The target is a C4-type zinc ribbon domain-containing protein from Calditrichota, and the sequence used here may be only one domain of it. Two cysteine pairs near its C-terminus fit the zinc ribbon name, while much of the rest is rich in charged, helix-forming residues.

Target sequence: MQKTLYALVELQEIDNRLDELRAERGDLPLIVEELENKYKEKKGLLEEKTQALKTTKVRQKELELLIEEAKAKLAEFEEKLYQVKTNREYDAIMAETDATKTKLEESEDELLNTQETIERLEEEIKQIESELEKVAGELEENKIELDKKLTATAEEENLLQNERDIILKKTDPEIIKTYEIVRQARDGLGIARVENGVCGGCFSHIPPQKIVEVRKMEKIYTCEFCGRILVYVEE

The site lies on helices between K71 and E123, with a short loop at V84, K85 and T86. One stretch is strongly acidic, with E105, E108, D109, E116, E119 and E123. Another offers greasy and aromatic surface: L81, Y82, Y90 and M94. K85 and K101 add positive charge.

Every structure and every outcome below comes from a computer model; nothing here has been measured in an assay.

The binder is a helical miniprotein of 83 residues. Its helix 1 lies along the acidic stretch and reaches the aromatic patch, where helix 2 joins it.

Starting binder: DRERRRLRRRLLRELAKLKRKLDDVEKDGDRAIAMIEQLDKDGSPLSEKMIAYLMEQFREAMERVVEIMEEIEELEEEIRRVA

Folding the sequences together gives this model.
Amino acid sequence: MQKTLYALVELQEIDNRLDELRAERGDLPLIVEELENKYKEKKGLLEEKTQALKTTKVRQKELELLIEEAKAKLAEFEEKLYQVKTNREYDAIMAETDATKTKLEESEDELLNTQETIERLEEEIKQIESELEKVAGELEENKIELDKKLTATAEEENLLQNERDIILKKTDPEIIKTYEIVRQARDGLGIARVENGVCGGCFSHIPPQKIVEVRKMEKIYTCEFCGRILVYVEE
Amino acid sequence: DRERRRLRRRLLRELAKLKRKLDDVEKDGDRAIAMIEQLDKDGSPLSEKMIAYLMEQFREAMERVVEIMEEIEELEEEIRRVA
Repeated sequence: MQKTLYALVELQEIDNRLDELRAERGDLPLIVEELENKYKEKKGLLEEKTQALKTTKVRQKELELLIEEAKAKLAEFEEKLYQVKTNREYDAIMAETDATKTKLEESEDELLNTQETIERLEEEIKQIESELEKVAGELEENKIELDKKLTATAEEENLLQNERDIILKKTDPEIIKTYEIVRQARDGLGIARVENGVCGGCFSHIPPQKIVEVRKMEKIYTCEFCGRILVYVEE
Repeated sequence: DRERRRLRRRLLRELAKLKRKLDDVEKDGDRAIAMIEQLDKDGSPLSEKMIAYLMEQFREAMERVVEIMEEIEELEEEIRRVA
């Protein structure tokens, strides 16, 4: 019976460590997922800005062609002005010239605004590319850290599970069943030390006669209030 | 700072527009004078009415040149104050 009680104490220590490993591992995948989402978001923004830049450059070329067309028309109108003989002909060509000069000025103003937009987009793209490089580096570092912890956690968990299985094979199945039920119901603690006349799990008073019986290590005793298996362990 | 540079760019754009307008108006005046001296294909001078009209166009262009030059001077002073 003394061997069985020592086995249960060791089983509780194994299960405590398994619980710690699972809790630690649960946070790491969430951190990496957040970084992956950040990377994806910034990459989408980069693609959006790159498309806007491409569209704006097409408009720039369109405006350059419109400006060259207007300049050619103005040169043609100037030649015609030297050929006119009446004020009516002169006024008609000057009206066309003035309209074309207005279109030219509007196109040149839009071209300047378009060039400013291109410069702004190029700066924004450069900034986003720098931020993506930083996020990619952070993601790589955290993925390596996660992989190290997952590997170490999984290997230690496997070793602890094997040790657990050995204890289960060497121990009375009815006692293990009691331990498992209590551990699940009582915050992961199926074993309690008797200290200062109380159950170390729920702090309920244990009658002195029962404490004497627990010290003997001849039978399995449980706390009448929480159901935890009682042990008396010397320091 | 950023706001000062933006204002300076705007003022320089306006200056370039005024200088182009000045050049255009000077060309209008030069053209009017050149046309008065031209002979047509038959060697005939322009009508008196057309010559008078072109002289008026020249006078109007010269008045505009003076006005635009004054606007350019004012704008150049404003640009110096912002720099």

The reference is the best design so far, at first this starting binder. Each variant is built on the reference and replaces it only if it is predicted to bind better.

The first variant carries D40N. D40 sits late in helix 1 of the binder and makes only light contact with the target's K85. The modeled complex suggests that D40N, versus the reference, loosens binding to the target, so D40 stays. The model gives N40 no dependable placement. A likely reason is charge: aspartate can attract the lysine, whereas neutral asparagine does so more weakly.

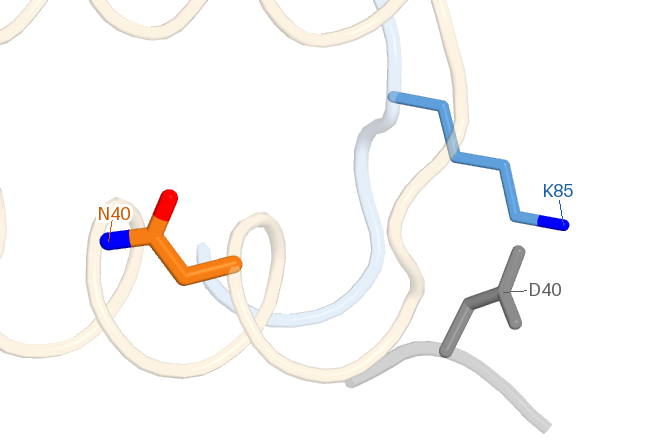
Close-up of D40N laid onto the earlier design's pose, with the old side chain in gray, the new one in orange and the target's K85 in blue. Only one of the repeated predictions is pictured each time, with dashes for its possible hydrogen bonds; the description keeps to bonds found in a majority of the models.

The next variant is R31L. In helix 1, R31 forms a salt bridge with the target's E78 and lies against L81 and Y82. R31L in the binder is predicted to be a far poorer binder than the reference, and R31 is kept. No reliable contacts can be read for L31. Leucine could still suit the greasy neighbors, but it cannot pair with E78, and that lost charge probably matters.

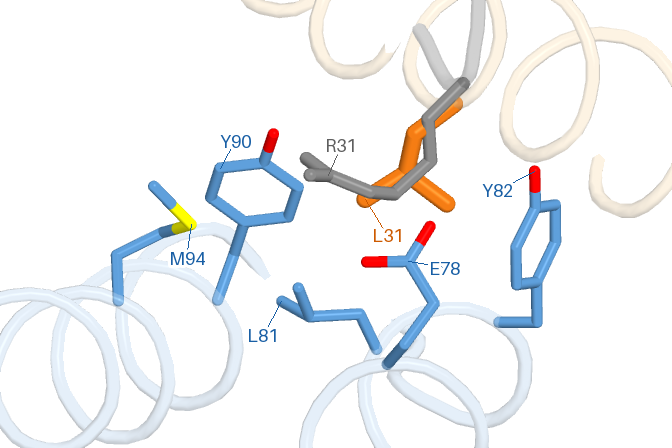
Close-up of R31L laid onto the earlier design's pose, near the target's E78, L81, Y82, Y90 and M94.

Four swaps now arrive together: R20Y, D24Y, Y53I and L54Q. On helix 1, R20 pairs with the target's E108 and D24 with K101. On helix 2, Y53 rests on N87 and Y90 and hydrogen-bonds to D91, while L54 covers Y90. The combined effect on predicted target engagement is a large reduction relative to the reference, so none is carried forward. The new side chains have no trustworthy pose. The set removes two salt bridges and an aromatic ring at once, any of which might contribute, and the blame cannot be divided.

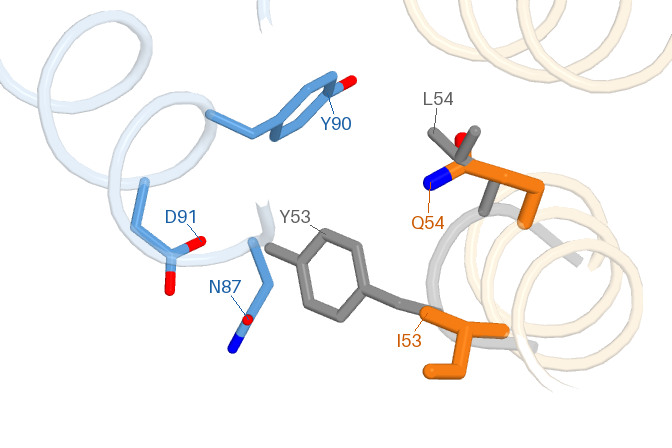
Close-up of Y53I and L54Q laid onto the earlier design's pose, near the target's N87, Y90 and D91.

Y53F changes a single position in helix 2. It keeps the ring of Y53, which touches the target's N87 and Y90, but removes the hydroxyl, and with it the hydrogen bond to D91. Against the reference, Y53F is predicted to leave a better binder, and it becomes part of the new reference. F53 still lies on N87 and Y90 and now also touches D91; elsewhere, K17 gains contact with E105. The inference is that a less polar ring suits this spot well enough to outweigh the lost hydrogen bond.

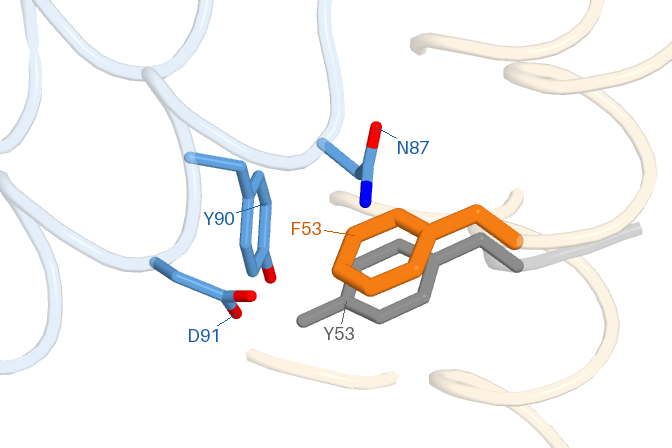
Close-up of Y53F beside the target's N87, Y90 and D91.

In D28K, a helix 1 residue with only a faint touch on the target's M94 changes from negative to positive. On this prediction, D28K would make binding much weaker, and D28 remains. K28 actually makes fuller contact with M94, while M35 loses its contact with L81. That modest exchange does not explain so large a predicted drop.

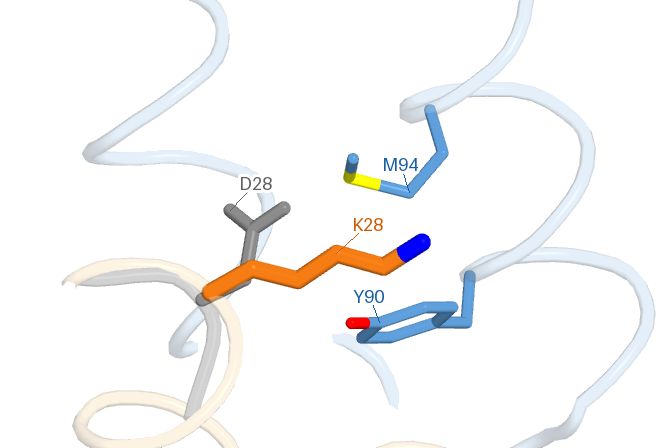
Close-up of D28K near the target's Y90 and M94.

Another group combines K17L, Q38T, D40E and K49E. K17, in helix 1, pairs with the target's D109 and lies on E105. The other three make slight contacts: Q38 with Y82, D40 with K85, and K49, in helix 2, with N87. The modeled complex suggests that this set, versus the reference, greatly loosens binding to the target, and all four are dropped. None of the new side chains is placed with confidence. K17L gives up a positive charge facing two acids, a plausible cost, but the grouping leaves its share unknown.

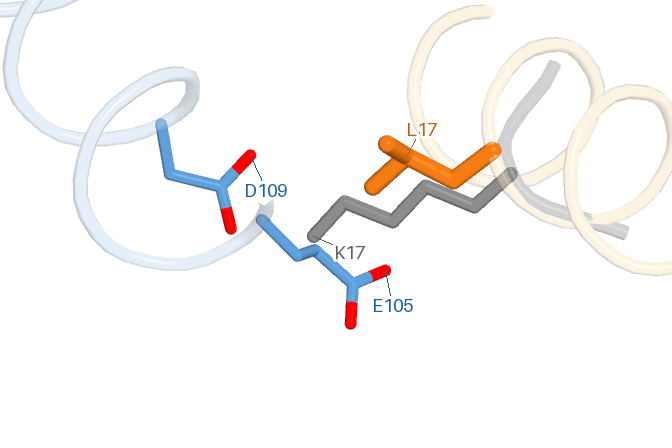
Close-up of K17L laid onto the earlier design's pose, near the target's E105 and D109.

The following variant joins R9Y and R13Y in helix 1 to F53I and L54S in helix 2. Both arginines form salt bridges with the target's E116; F53 covers N87, Y90 and D91, and L54 covers Y90. Together the swaps are likely to give a far poorer binder than the reference, which stays unchanged. The model finds no firm position for the replacements. Two positive charges and one aromatic ring disappear together, so the loss may come from either end of the interface or from both.

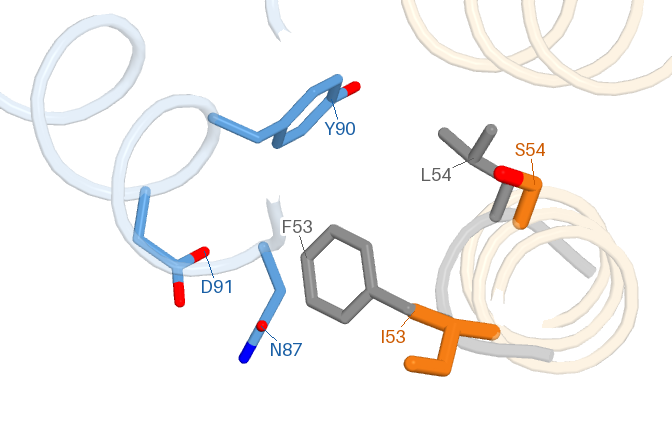
Close-up of F53I and L54S laid onto the earlier design's pose, near the target's N87, Y90 and D91.

Q38N shortens a polar side chain in helix 1 that grazes the target's Y82. Its effect on predicted target engagement is negligible: comparable to the reference, so Q38 is retained. N38 holds no lasting contact. Nearby, M50 gains contact with Y90 as M35 loses it, which looks like an even trade.

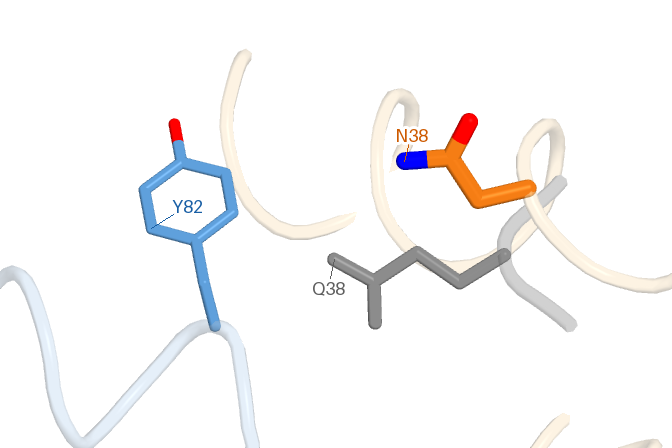
Close-up of Q38N near the target's Y82.

Q38K tests the same position with a longer, positively charged side chain, again starting from a glutamine that only brushes the target's Y82. Against the reference, Q38K is predicted to leave an essentially unchanged binder, and it is not adopted. K38 makes no lasting contact either. Position 38 seems to sit too far out for its side chain to matter much.

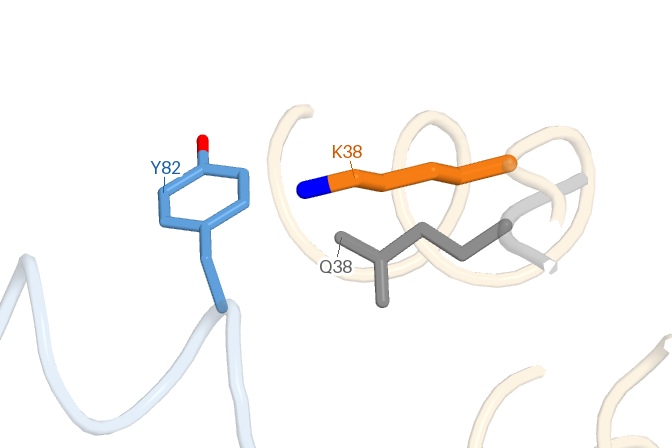
Close-up of Q38K near the target's Y82.

With R13H, helix 1 exchanges an arginine that pairs with the target's E116 for a smaller, aromatic histidine. On this prediction, R13H would make binding stronger, and H13 enters the reference. H13 lies on E108 and L112 and hydrogen-bonds to D109. Around it, R6 takes up a salt bridge with E116, while R9 contacts L112 and pairs with E119. A reasonable inference is that the smaller ring suits this mixed surface while neighboring arginines continue to serve the acids.

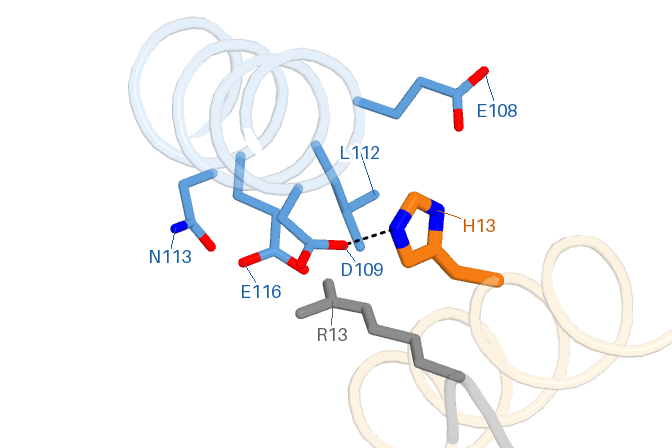
Close-up of R13H near the target's E108, D109, L112, N113 and E116.

L39Y places a large aromatic residue late in helix 1, where L39 has no steady contact with the target. The modeled complex suggests that L39Y, versus the reference, does not noticeably change binding to the target, so it is not taken up here. Y39 finds no steady contact either, which fits a position away from the interface.

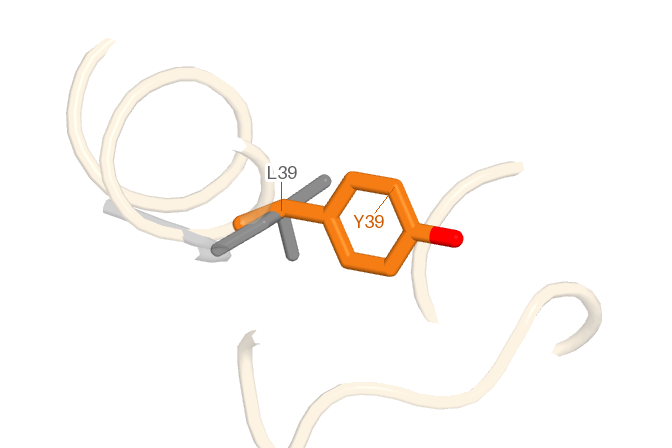
Close-up of L39Y, with no target residue close enough to be drawn.

R31E returns to the arginine in helix 1 that pairs with the target's E78, lies on L81 and Y82, and now also hydrogen-bonds to Y90. R31E in the binder is predicted to be a far poorer binder than the reference, and the arginine stays. E31 has no dependable pose. Placing a negative charge where E78 had a positive partner would be expected to replace attraction with repulsion.

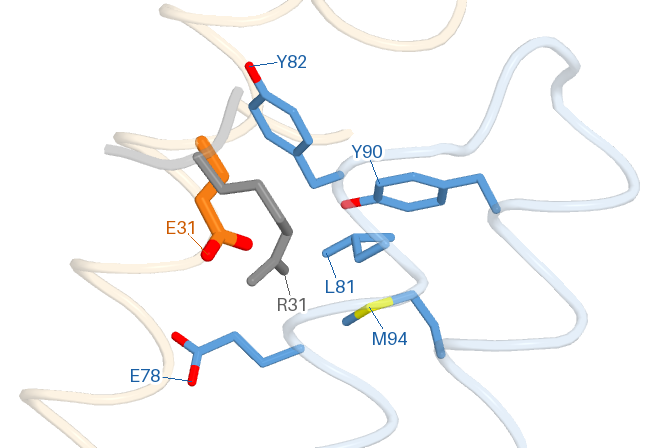
Close-up of R31E near the target's E78, L81, Y82, Y90 and M94.

Next come D24Q, R31V, M35I and L54R as a group. In helix 1, D24 pairs with the target's K101, R31 keeps the contacts just described, and M35 lies on L81 and Y82. In helix 2, L54 covers Y90. Predicted target engagement is greatly reduced relative to the reference, and all four original residues remain. The replacements cannot be placed reliably. Losing the charges of D24 and R31 may contribute, but the roles of M35I and L54R cannot be separated.

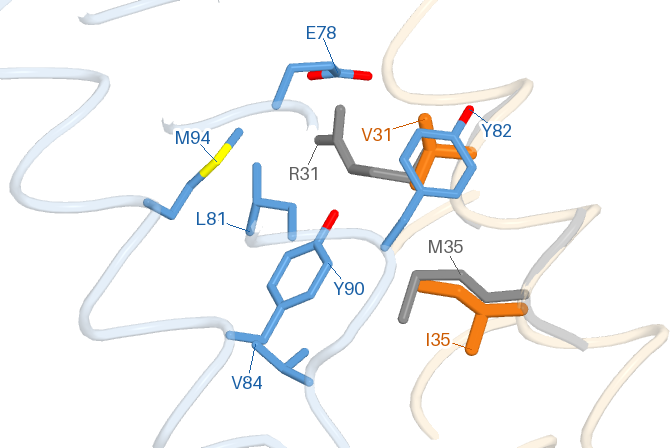
Close-up of R31V and M35I laid onto the earlier design's pose, near the target's E78, L81, Y82, V84, Y90 and M94.

K49M, at the start of helix 2, replaces a charged side chain that only grazes the target's N87 with a greasy one. Against the reference, K49M is predicted to leave a much poorer binder, so it is set aside. M49 has no steady contact, and others weaken: R31 no longer lies on E78, M35 leaves L81, and F53 leaves D91. Why a swap at the edge should disturb them is not clear from the contacts.

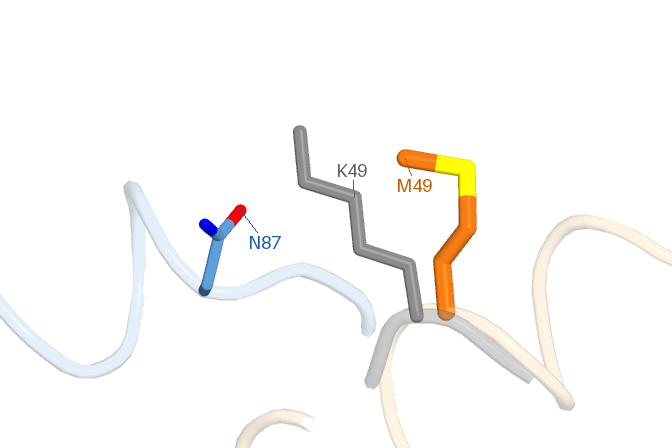
Close-up of K49M near the target's N87.

Another combination holds R31E, M35D, L46W and F53Q. R31 and M35 engage the target as before, L46 lies on K85 from a binder loop, and F53 covers N87, Y90 and D91. On this prediction, the four swaps would make binding much weaker, and none is kept. No confident contacts emerge for the new residues. The set puts acids and a polar amide where a positive charge and nonpolar surface had been, a poor chemical match overall, though the effect of L46W stays hidden.

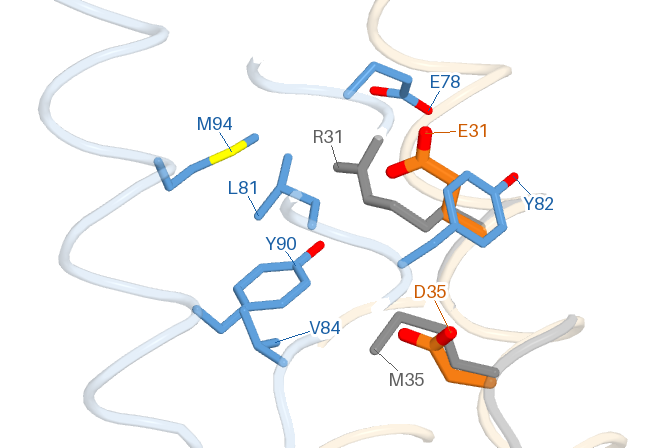
Close-up of R31E and M35D laid onto the earlier design's pose, near the target's E78, L81, Y82, V84, Y90 and M94.

K21R, A34Y, L39Y and K49E are made together. K21 pairs with the target's E105, A34 slightly touches Y82, L39 touches nothing steadily, and K49 grazes N87. The modeled complex suggests that this set, versus the reference, tightens binding to the target, and all four swaps are carried forward. R21 keeps the salt bridge, Y34 now lies on Y82, and positions 39 and 49 behave as before. R20 also gains contact with L104, while D28 comes near the like-charged E78. The new aromatic contact at Y34 is a plausible contributor, but the credit belongs to the group.

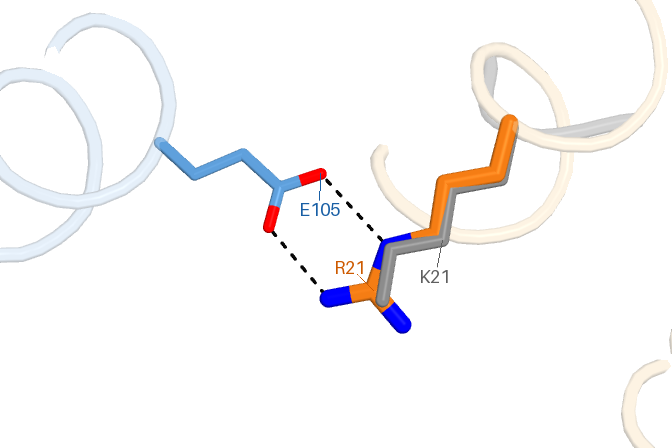
Close-up of K21R near the target's E105.

The next group is R10K, R31Y, L46K and E49R. R10 lies on the target's L112, hydrogen-bonds to N113 and pairs with E116. R31 retains its full set of contacts, while L46 and E49 only graze K85 and N87. Together these swaps are likely to give a far poorer binder than the reference, which stands. The new side chains have no settled pose. R31Y gives up the charge facing E78, and L46K brings a positive charge toward K85; either might hurt, but the group does not show which does.

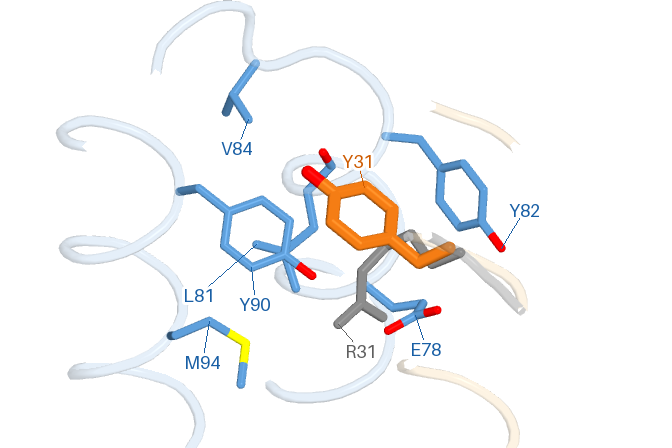
Close-up of R31Y laid onto the earlier design's pose, near the target's E78, L81, Y82, V84, Y90 and M94.

The best design overall therefore carries R13H, K21R, A34Y, L39Y, K49E and Y53F, and it is predicted to bind far better than the starting binder.

Best binder: DRERRRLRRRLLHELAKLKRRLDDVEKDGDRAIYMIEQYDKDGSPLSEEMIAFLMEQFREAMERVVEIMEEIEELEEEIRRVA

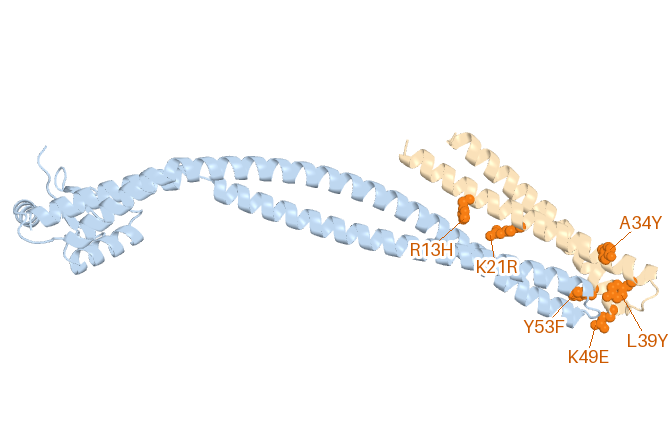
The whole complex, with the target in pale blue, the binder in pale orange and the side chains that differ from the start shown as orange spheres.

What the predictions favor is a binder that matches two kinds of surface. Along the target's acidic stretch, helix 1 wants positive charge: R2, R6, R9, R10, K17, R20 and R21 all pair with acids there. Not every position must be charged, since H13 does better than arginine among E108, D109 and L112. D24 offers the opposite charge to K101, and losing it appears only in poor combinations, so its own value is unproven.

R31 is the clearest anchor. Leucine and glutamate each fail there alone, and valine and tyrosine fail in company, so the favored choice is a positive side chain that pairs with E78 and also covers L81 and Y82. At position 53, a phenylalanine is favored against N87, Y90 and D91; isoleucine and glutamine appear only in losing groups. M35, M50 and L54 supply further nonpolar contact, and Y34 probably helps at Y82.

Some positions ask for caution. D28 looks badly placed near E78, yet lysine there is predicted to be much worse. Methionine at 49 is also disfavored, while glutamate is accepted within a winning group. Keeping the negative charge at D40, near K85, looks sensible. Positions 38 and 39 tolerate the single swaps tried, so effort is better spent elsewhere. Above all, avoid removing the charge that faces E78, and be wary of trading away several charged or aromatic contacts at once.